# A helical minibinder against a Lachnospiraceae flavodoxin

The target was a flavodoxin from Lachnospiraceae. Its binding site spanned several loops and helices, combining aromatic and aliphatic surfaces with charged side chains.

Target sequence: MLDYKIMYVSHTGNTQRLAVCIYQSLQQLGNGDIEEINCNTEPGKSPLLYVGFCVEKGDCPIEVQELLKKVHNSQIALFGTCGFGQSQEYYDRIVENVKQWIPKDNSCLGAFLCMGKMPMQVRKRYEVMEENPEQREKAQMLIRNFDKALLHPDDADIQNAVAFAREAWEKAESCTDM

Starting minibinder, 72 residues: GPSPEELREQFKDFTPTDLLYVMDKALQEIYDLDEQGGEEAERQIKQKEMVFLVAFDAYLAAKAREAEAAGQ

Structure prediction before any mutation:
Amino acid sequence: MLDYKIMYVSHTGNTQRLAVCIYQSLQQLGNGDIEEINCNTEPGKSPLLYVGFCVEKGDCPIEVQELLKKVHNSQIALFGTCGFGQSQEYYDRIVENVKQWIPKDNSCLGAFLCMGKMPMQVRKRYEVMEENPEQREKAQMLIRNFDKALLHPDDADIQNAVAFAREAWEKAESCTDM
Amino acid sequence: GPSPEELREQFKDFTPTDLLYVMDKALQEIYDLDEQGGEEAERQIKQKEMVFLVAFDAYLAAKAREAEAAGQ
């Protein structure tokens, strides 16, 4: 029986990078595995589940929603990446949306979100907008945000994600009501 | 779809967090439509871009009001 499981959806590699680094760190603490979520994925029976996602339309992807609905009697730690990574208030709202998919017989140990790079198609759309003089300043703000996000997740984000995951591990070890 | 004026009225009392949600959702819908391609998808993209831009204007205005209030 595994001590934990890491499960994630990643479309641009951002979330996968966090998941792999978390897995590498947690191997020192217990036996676990790591798996990418698809439409047929089952959560398994690990007492601790790390669920990773890229933010889509203010929520987690449908594959993550469907997985979470199947999780029972477990401790869950959420992690993810968001292209609009500028406000902790926005991250908190996303986490509250994602928690709605989690059955009430589970415990959520917390969540960690950081900025992540957006697809290049987004930048191409901003560049078309920039060609319009009336929209140029706004387009340039959006391009700067895109370019800033392109550097993320950076080393600090990874260190913070690993710290979060180890804190969740410690919380799960101290819990006696599973 | 709604006019720019109708959207400004809808968004006038939205918080910055509400407006980020609107923007993020519109952007993801544009991305999905762009992958789909075609004349209908491009027409819908133009609608979503208008929603995004009006929400962005409202977001900038809301952030400016927050910054002014916090400076007191």

All structures and binding effects described here were computed estimates, which only experiments could confirm.

The binder's second helix ran past target Y90, F84 and the K57 loop, while its third helix faced target K138, M141 and L142. Both reached target R125. Each variant was made from the working design, the best sequence up to that point, and compared with it.

## The two helices and their basic partners

M23I/L53F was far inferior to the starting design by the score. Binder M23 had rested against target F84, and binder L53 against target M129. The variant could not be placed reliably, so it remained unclear whether the branched isoleucine, the bulkier phenylalanine or both were responsible.

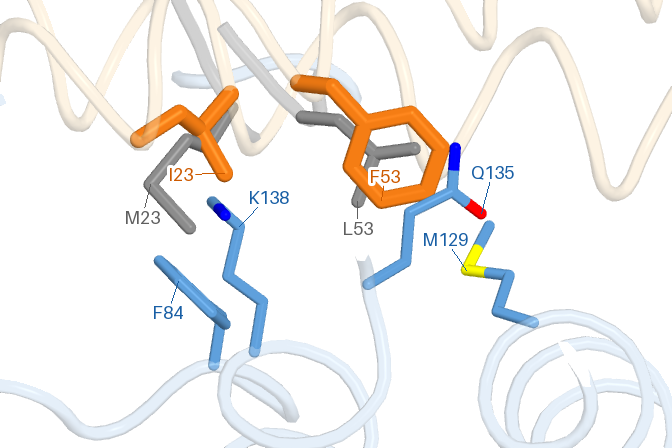
M23I/L53F near target F84, M129, Q135 and K138, with old side chains in gray, new ones in orange and target residues in blue. In every panel, a dashed line is a polar contact in that particular model; a bond that most other predictions lack is treated as absent in the text.

D34E/L53D outperformed the starting design in silico and became the working design. Binder E34 preserved the salt bridge to target R125, while position 53 exchanged nonpolar contact with target M129 for a hydrogen bond to target Q135 and a salt bridge to target K138. Better charge pairing may have outweighed some lost packing at binder Y21 and L27, although neither substitution was tested alone.

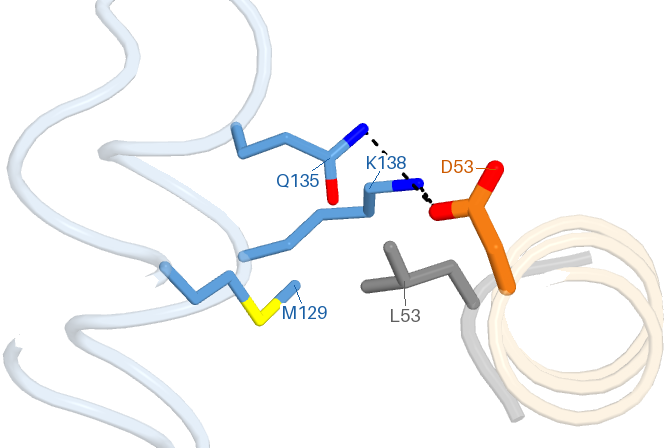
L53D beside target M129, Q135 and K138.

## Around target F84 and the K138 helix

D24L/F52L underperformed by a wide margin in silico and yielded no dependable model of the complex. Binder D24 had touched target F84 and Y90, forming a hydrogen bond with the latter, and binder F52 had lain against target F84 and L142. Leucine offered neither a hydrogen-bonding side chain nor a flat ring, and either loss could have mattered.

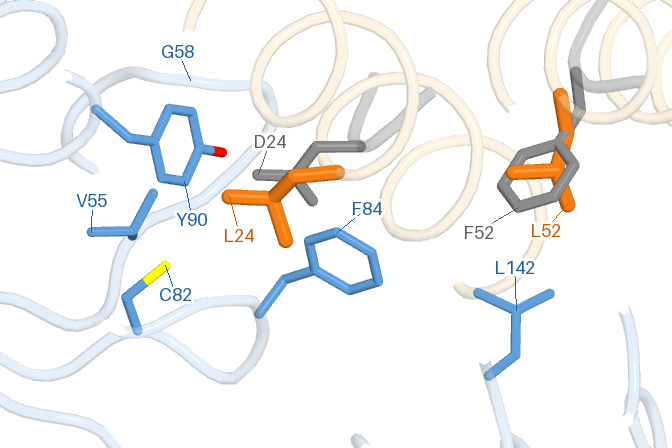
D24L/F52L among target G58, F84, Y90 and L142.

By the score, D18T/F56Y was also far inferior, and its placement was uncertain. Threonine removed the charge that had paired binder D18 with target R93. Tyrosine added a hydroxyl to binder F56, whose ring had nestled among target K138, M141 and L142. A lost salt bridge and a polar group in nonpolar surroundings were both plausible costs.

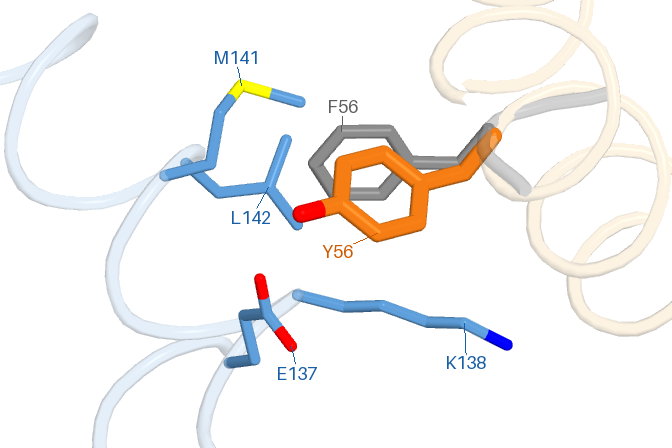
F56Y beside target E137, K138, M141 and L142.

F52I/F56Y greatly underperformed the working design in silico. Binder I52 only grazed target K138, losing the ring's contacts with target F84 and L142. Binder Y56 hydrogen-bonded to target E137 and stayed against K138 and M141, but no longer reached L142. The binder shifted, its M23 moving from target F84 to M141, which suggested that the two phenylalanines had helped hold the helices in register.

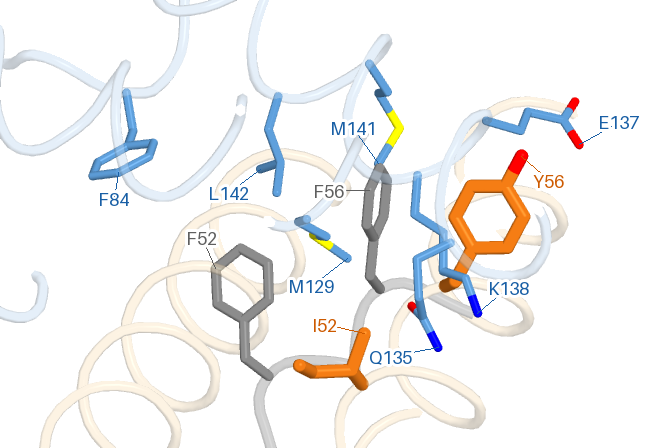
F52I/F56Y with target F84, E137, K138, M141 and L142.

G1D/D24N was inferior by the score. Binder position 1 made no persistent target contact in either form. Binder N24 retained contact with target F84 and the hydrogen bond to target Y90, but its packing against Y90 lapsed as binder Y21 regained that contact. These modest changes did not clearly explain the result, and the altered charge at either position may have contributed.

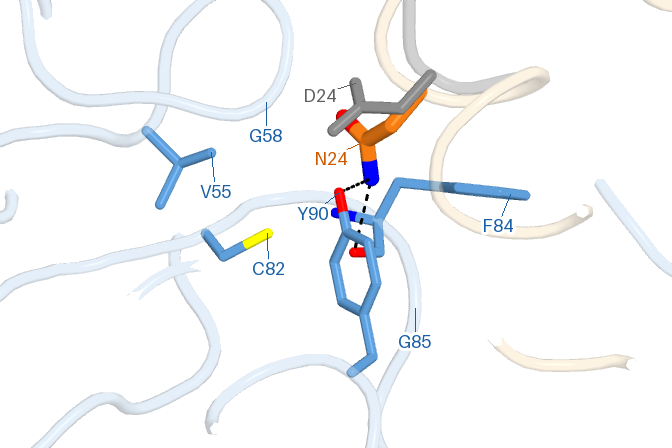
D24N near target V55, G58, F84 and Y90.

L27N/D57Q underperformed heavily in silico. Binder L27 had lightly brushed target F84, V122, R125 and Y126, whereas asparagine hydrogen-bonded to the last two. Binder Q57 lost the salt bridge to target K138, and among other rearrangements binder F52 left target F84. The new hydrogen bonds apparently could not offset the lost charge pair, the polarity introduced beside nonpolar surface, or both.

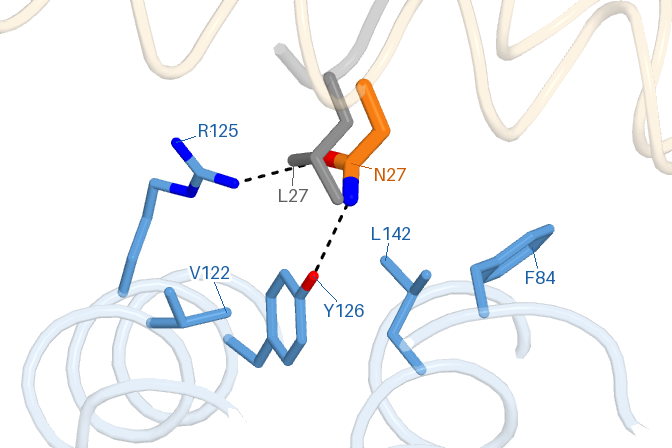
L27N among target F84, V122, R125, Y126 and L142.

## The surface around target Y90

Y21I was superior by the score and was carried forward with D34E/L53D. The binder's tyrosine had contacted only target G58, whereas isoleucine also met target Y90 and I94. A compact aliphatic side chain probably fitted this surface more closely. Binder D24 lost its packing and hydrogen bond with target Y90, so those interactions appeared dispensable here.

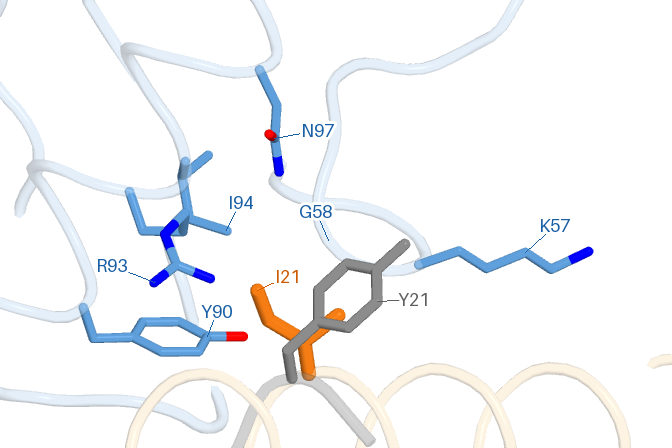
Y21I beside target G58, Y90, R93 and I94.

L20I/F56D was far inferior to this new working design by the score, and no reliable binding geometry emerged. Binder L20 had leaned on target F84 and Y90, and binder F56 on target K138, M141 and L142. Aspartate seemed a poor replacement for a ring covering methionine and leucine, even with a lysine nearby, but the altered branching at position 20 could also have contributed.

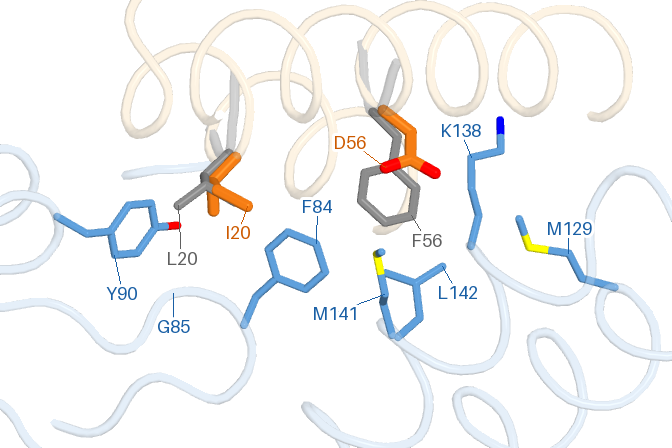
L20I/F56D laid onto the earlier design's pose, with target F84, Y90, K138, M141 and L142.

## The target's K57 loop and neighbouring surfaces

Q28A/D53L was about level with the working design by the score and was not retained. Binder Q28 had contacted target E56 and K57 and hydrogen-bonded to the K57 backbone; alanine kept only the packing against K57. Binder L53 gave up the salt bridge to target K138 and returned to target M129, while binder I30 and F52 gained contacts with target R125 and Y126, respectively. Added packing may have balanced the polar losses.

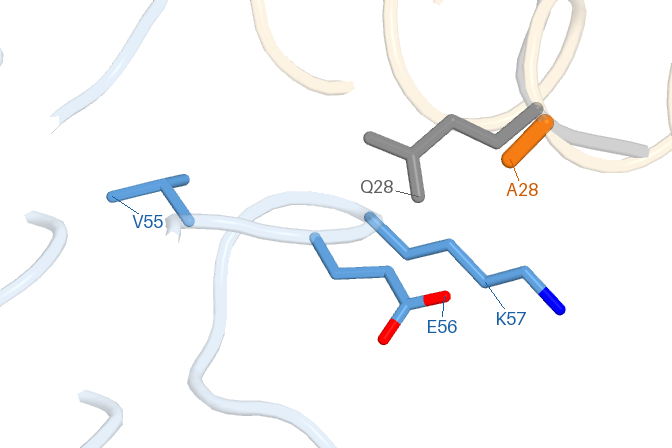
Q28A beside target V55, E56 and K57.

Q28Y/Y31L outperformed the working design in silico and replaced it. Binder Y28 lost the backbone hydrogen bond but stayed against target E56 and K57 and extended to target P119, proline being a common partner for aromatic rings. Binder L31 touched target V122, as tyrosine had. Binder T17, E29 and I30 also gained contacts with target E89, K57 and R125, respectively, so the pair may have seated the whole helix better.

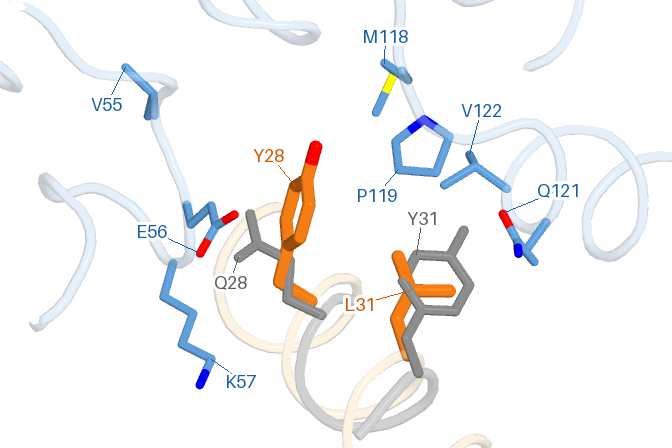
Q28Y/Y31L with target E56, K57, P119 and V122.

L20E/Y28Q performed comparably in silico, and the working design stood. Binder E20 lay against target Y90 as leucine had, presumably through its methylene groups. Binder Q28 lost target P119 but hydrogen-bonded to the backbone of target V55 and K57, while binder D24 lost its bonds to the backbone of target K57 and G58. The loop seemed to accept alternative combinations of packing and hydrogen bonding.

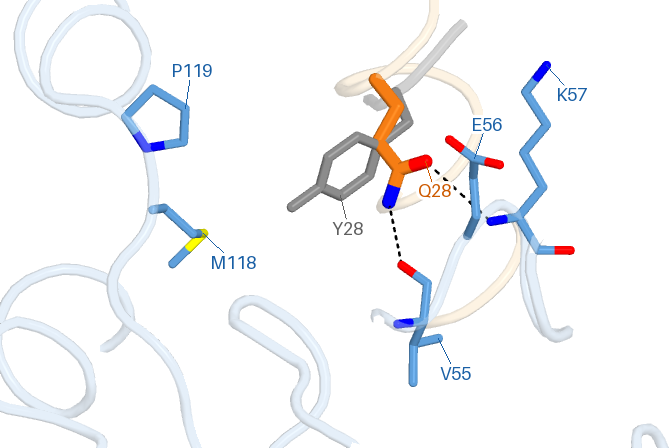
Y28Q near target V55, E56, K57 and P119.

D32E left the score essentially unchanged and was not adopted. Both acids formed a salt bridge with target K57, whose flexible side chain probably accommodated the extra methylene.

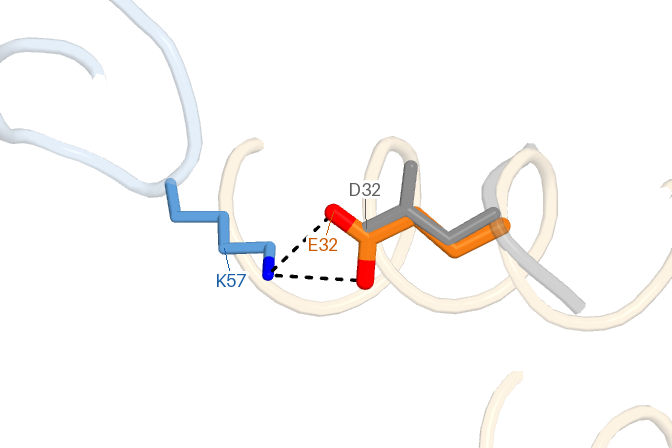
D32E opposite target K57.

## The flanks at target R93 and R125

I21L/E49D roughly matched the working design in silico and was set aside. Binder L21 contacted target Y90 and R93, as I21 did by this stage, and the shorter binder D49 maintained the salt bridge to target R125. Binder L31 additionally reached target Q121. Both substitutions conserved the chemistry and partners of their positions, consistent with the neutral result.

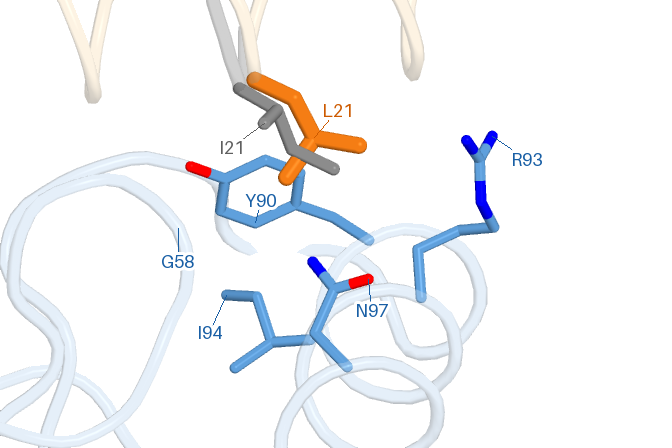
I21L beside target G58, Y90, R93 and I94.

L31W/E34W was far inferior by the score. Binder W31 kept contact with target V122 and added P119, but binder W34 found no stable partner, forfeiting glutamate's packing and salt bridge with target R125. Binder E29 also lost touch with target K57. The missing charge pair was a likely cost, although the bulk of either tryptophan may have mattered too.

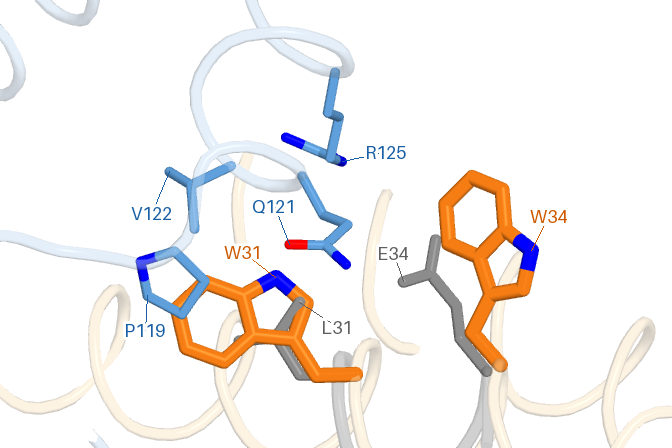
L31W/E34W with target P119, Q121, V122 and R125.

## The interface as a whole

The best design carried Y21I/Q28Y/Y31L/D34E/L53D. It was far superior to the start by the score, and its interface was predicted with confidence.

Final sequence: GPSPEELREQFKDFTPTDLLIVMDKALYEILDLEEQGGEEAERQIKQKEMVFDVAFDAYLAAKAREAEAAGQ

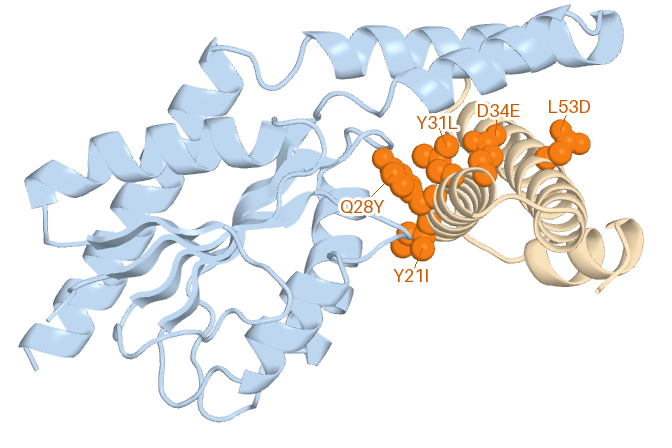
The final complex, with the target in pale blue, the binder in pale orange and side chains that differ from the start as orange spheres.

The predictions favored a nonpolar centre, with binder F52 against target F84 and L142, binder F56 against target K138, M141 and L142, and binder M23 and L27 beside target F84. Every variant that altered one of these four binder residues fared far worse, although each carried a second substitution. Along the binder's second helix, the predictions preferred an aliphatic residue at 21 facing target Y90, the only gain traced to a single substitution, and Y28 together with L31 facing target P119 and V122.

Around this centre, the favored design set acids against the target's basic residues: binder 18 against R93, 32 against K57, 34 and 49 against R125, and 53 and 57 against K138. Binder D24 engaged the backbone of the target's K57 loop. Acid length appeared flexible at 32 and 49, and positions 20, 28 and 53 tolerated different chemistries in paired substitutions. With the same caution about paired changes, the predictions argued against shrinking the two phenylalanines or making them polar, placing asparagine at 27, and removing the acids at 18, 24, 34 or 57.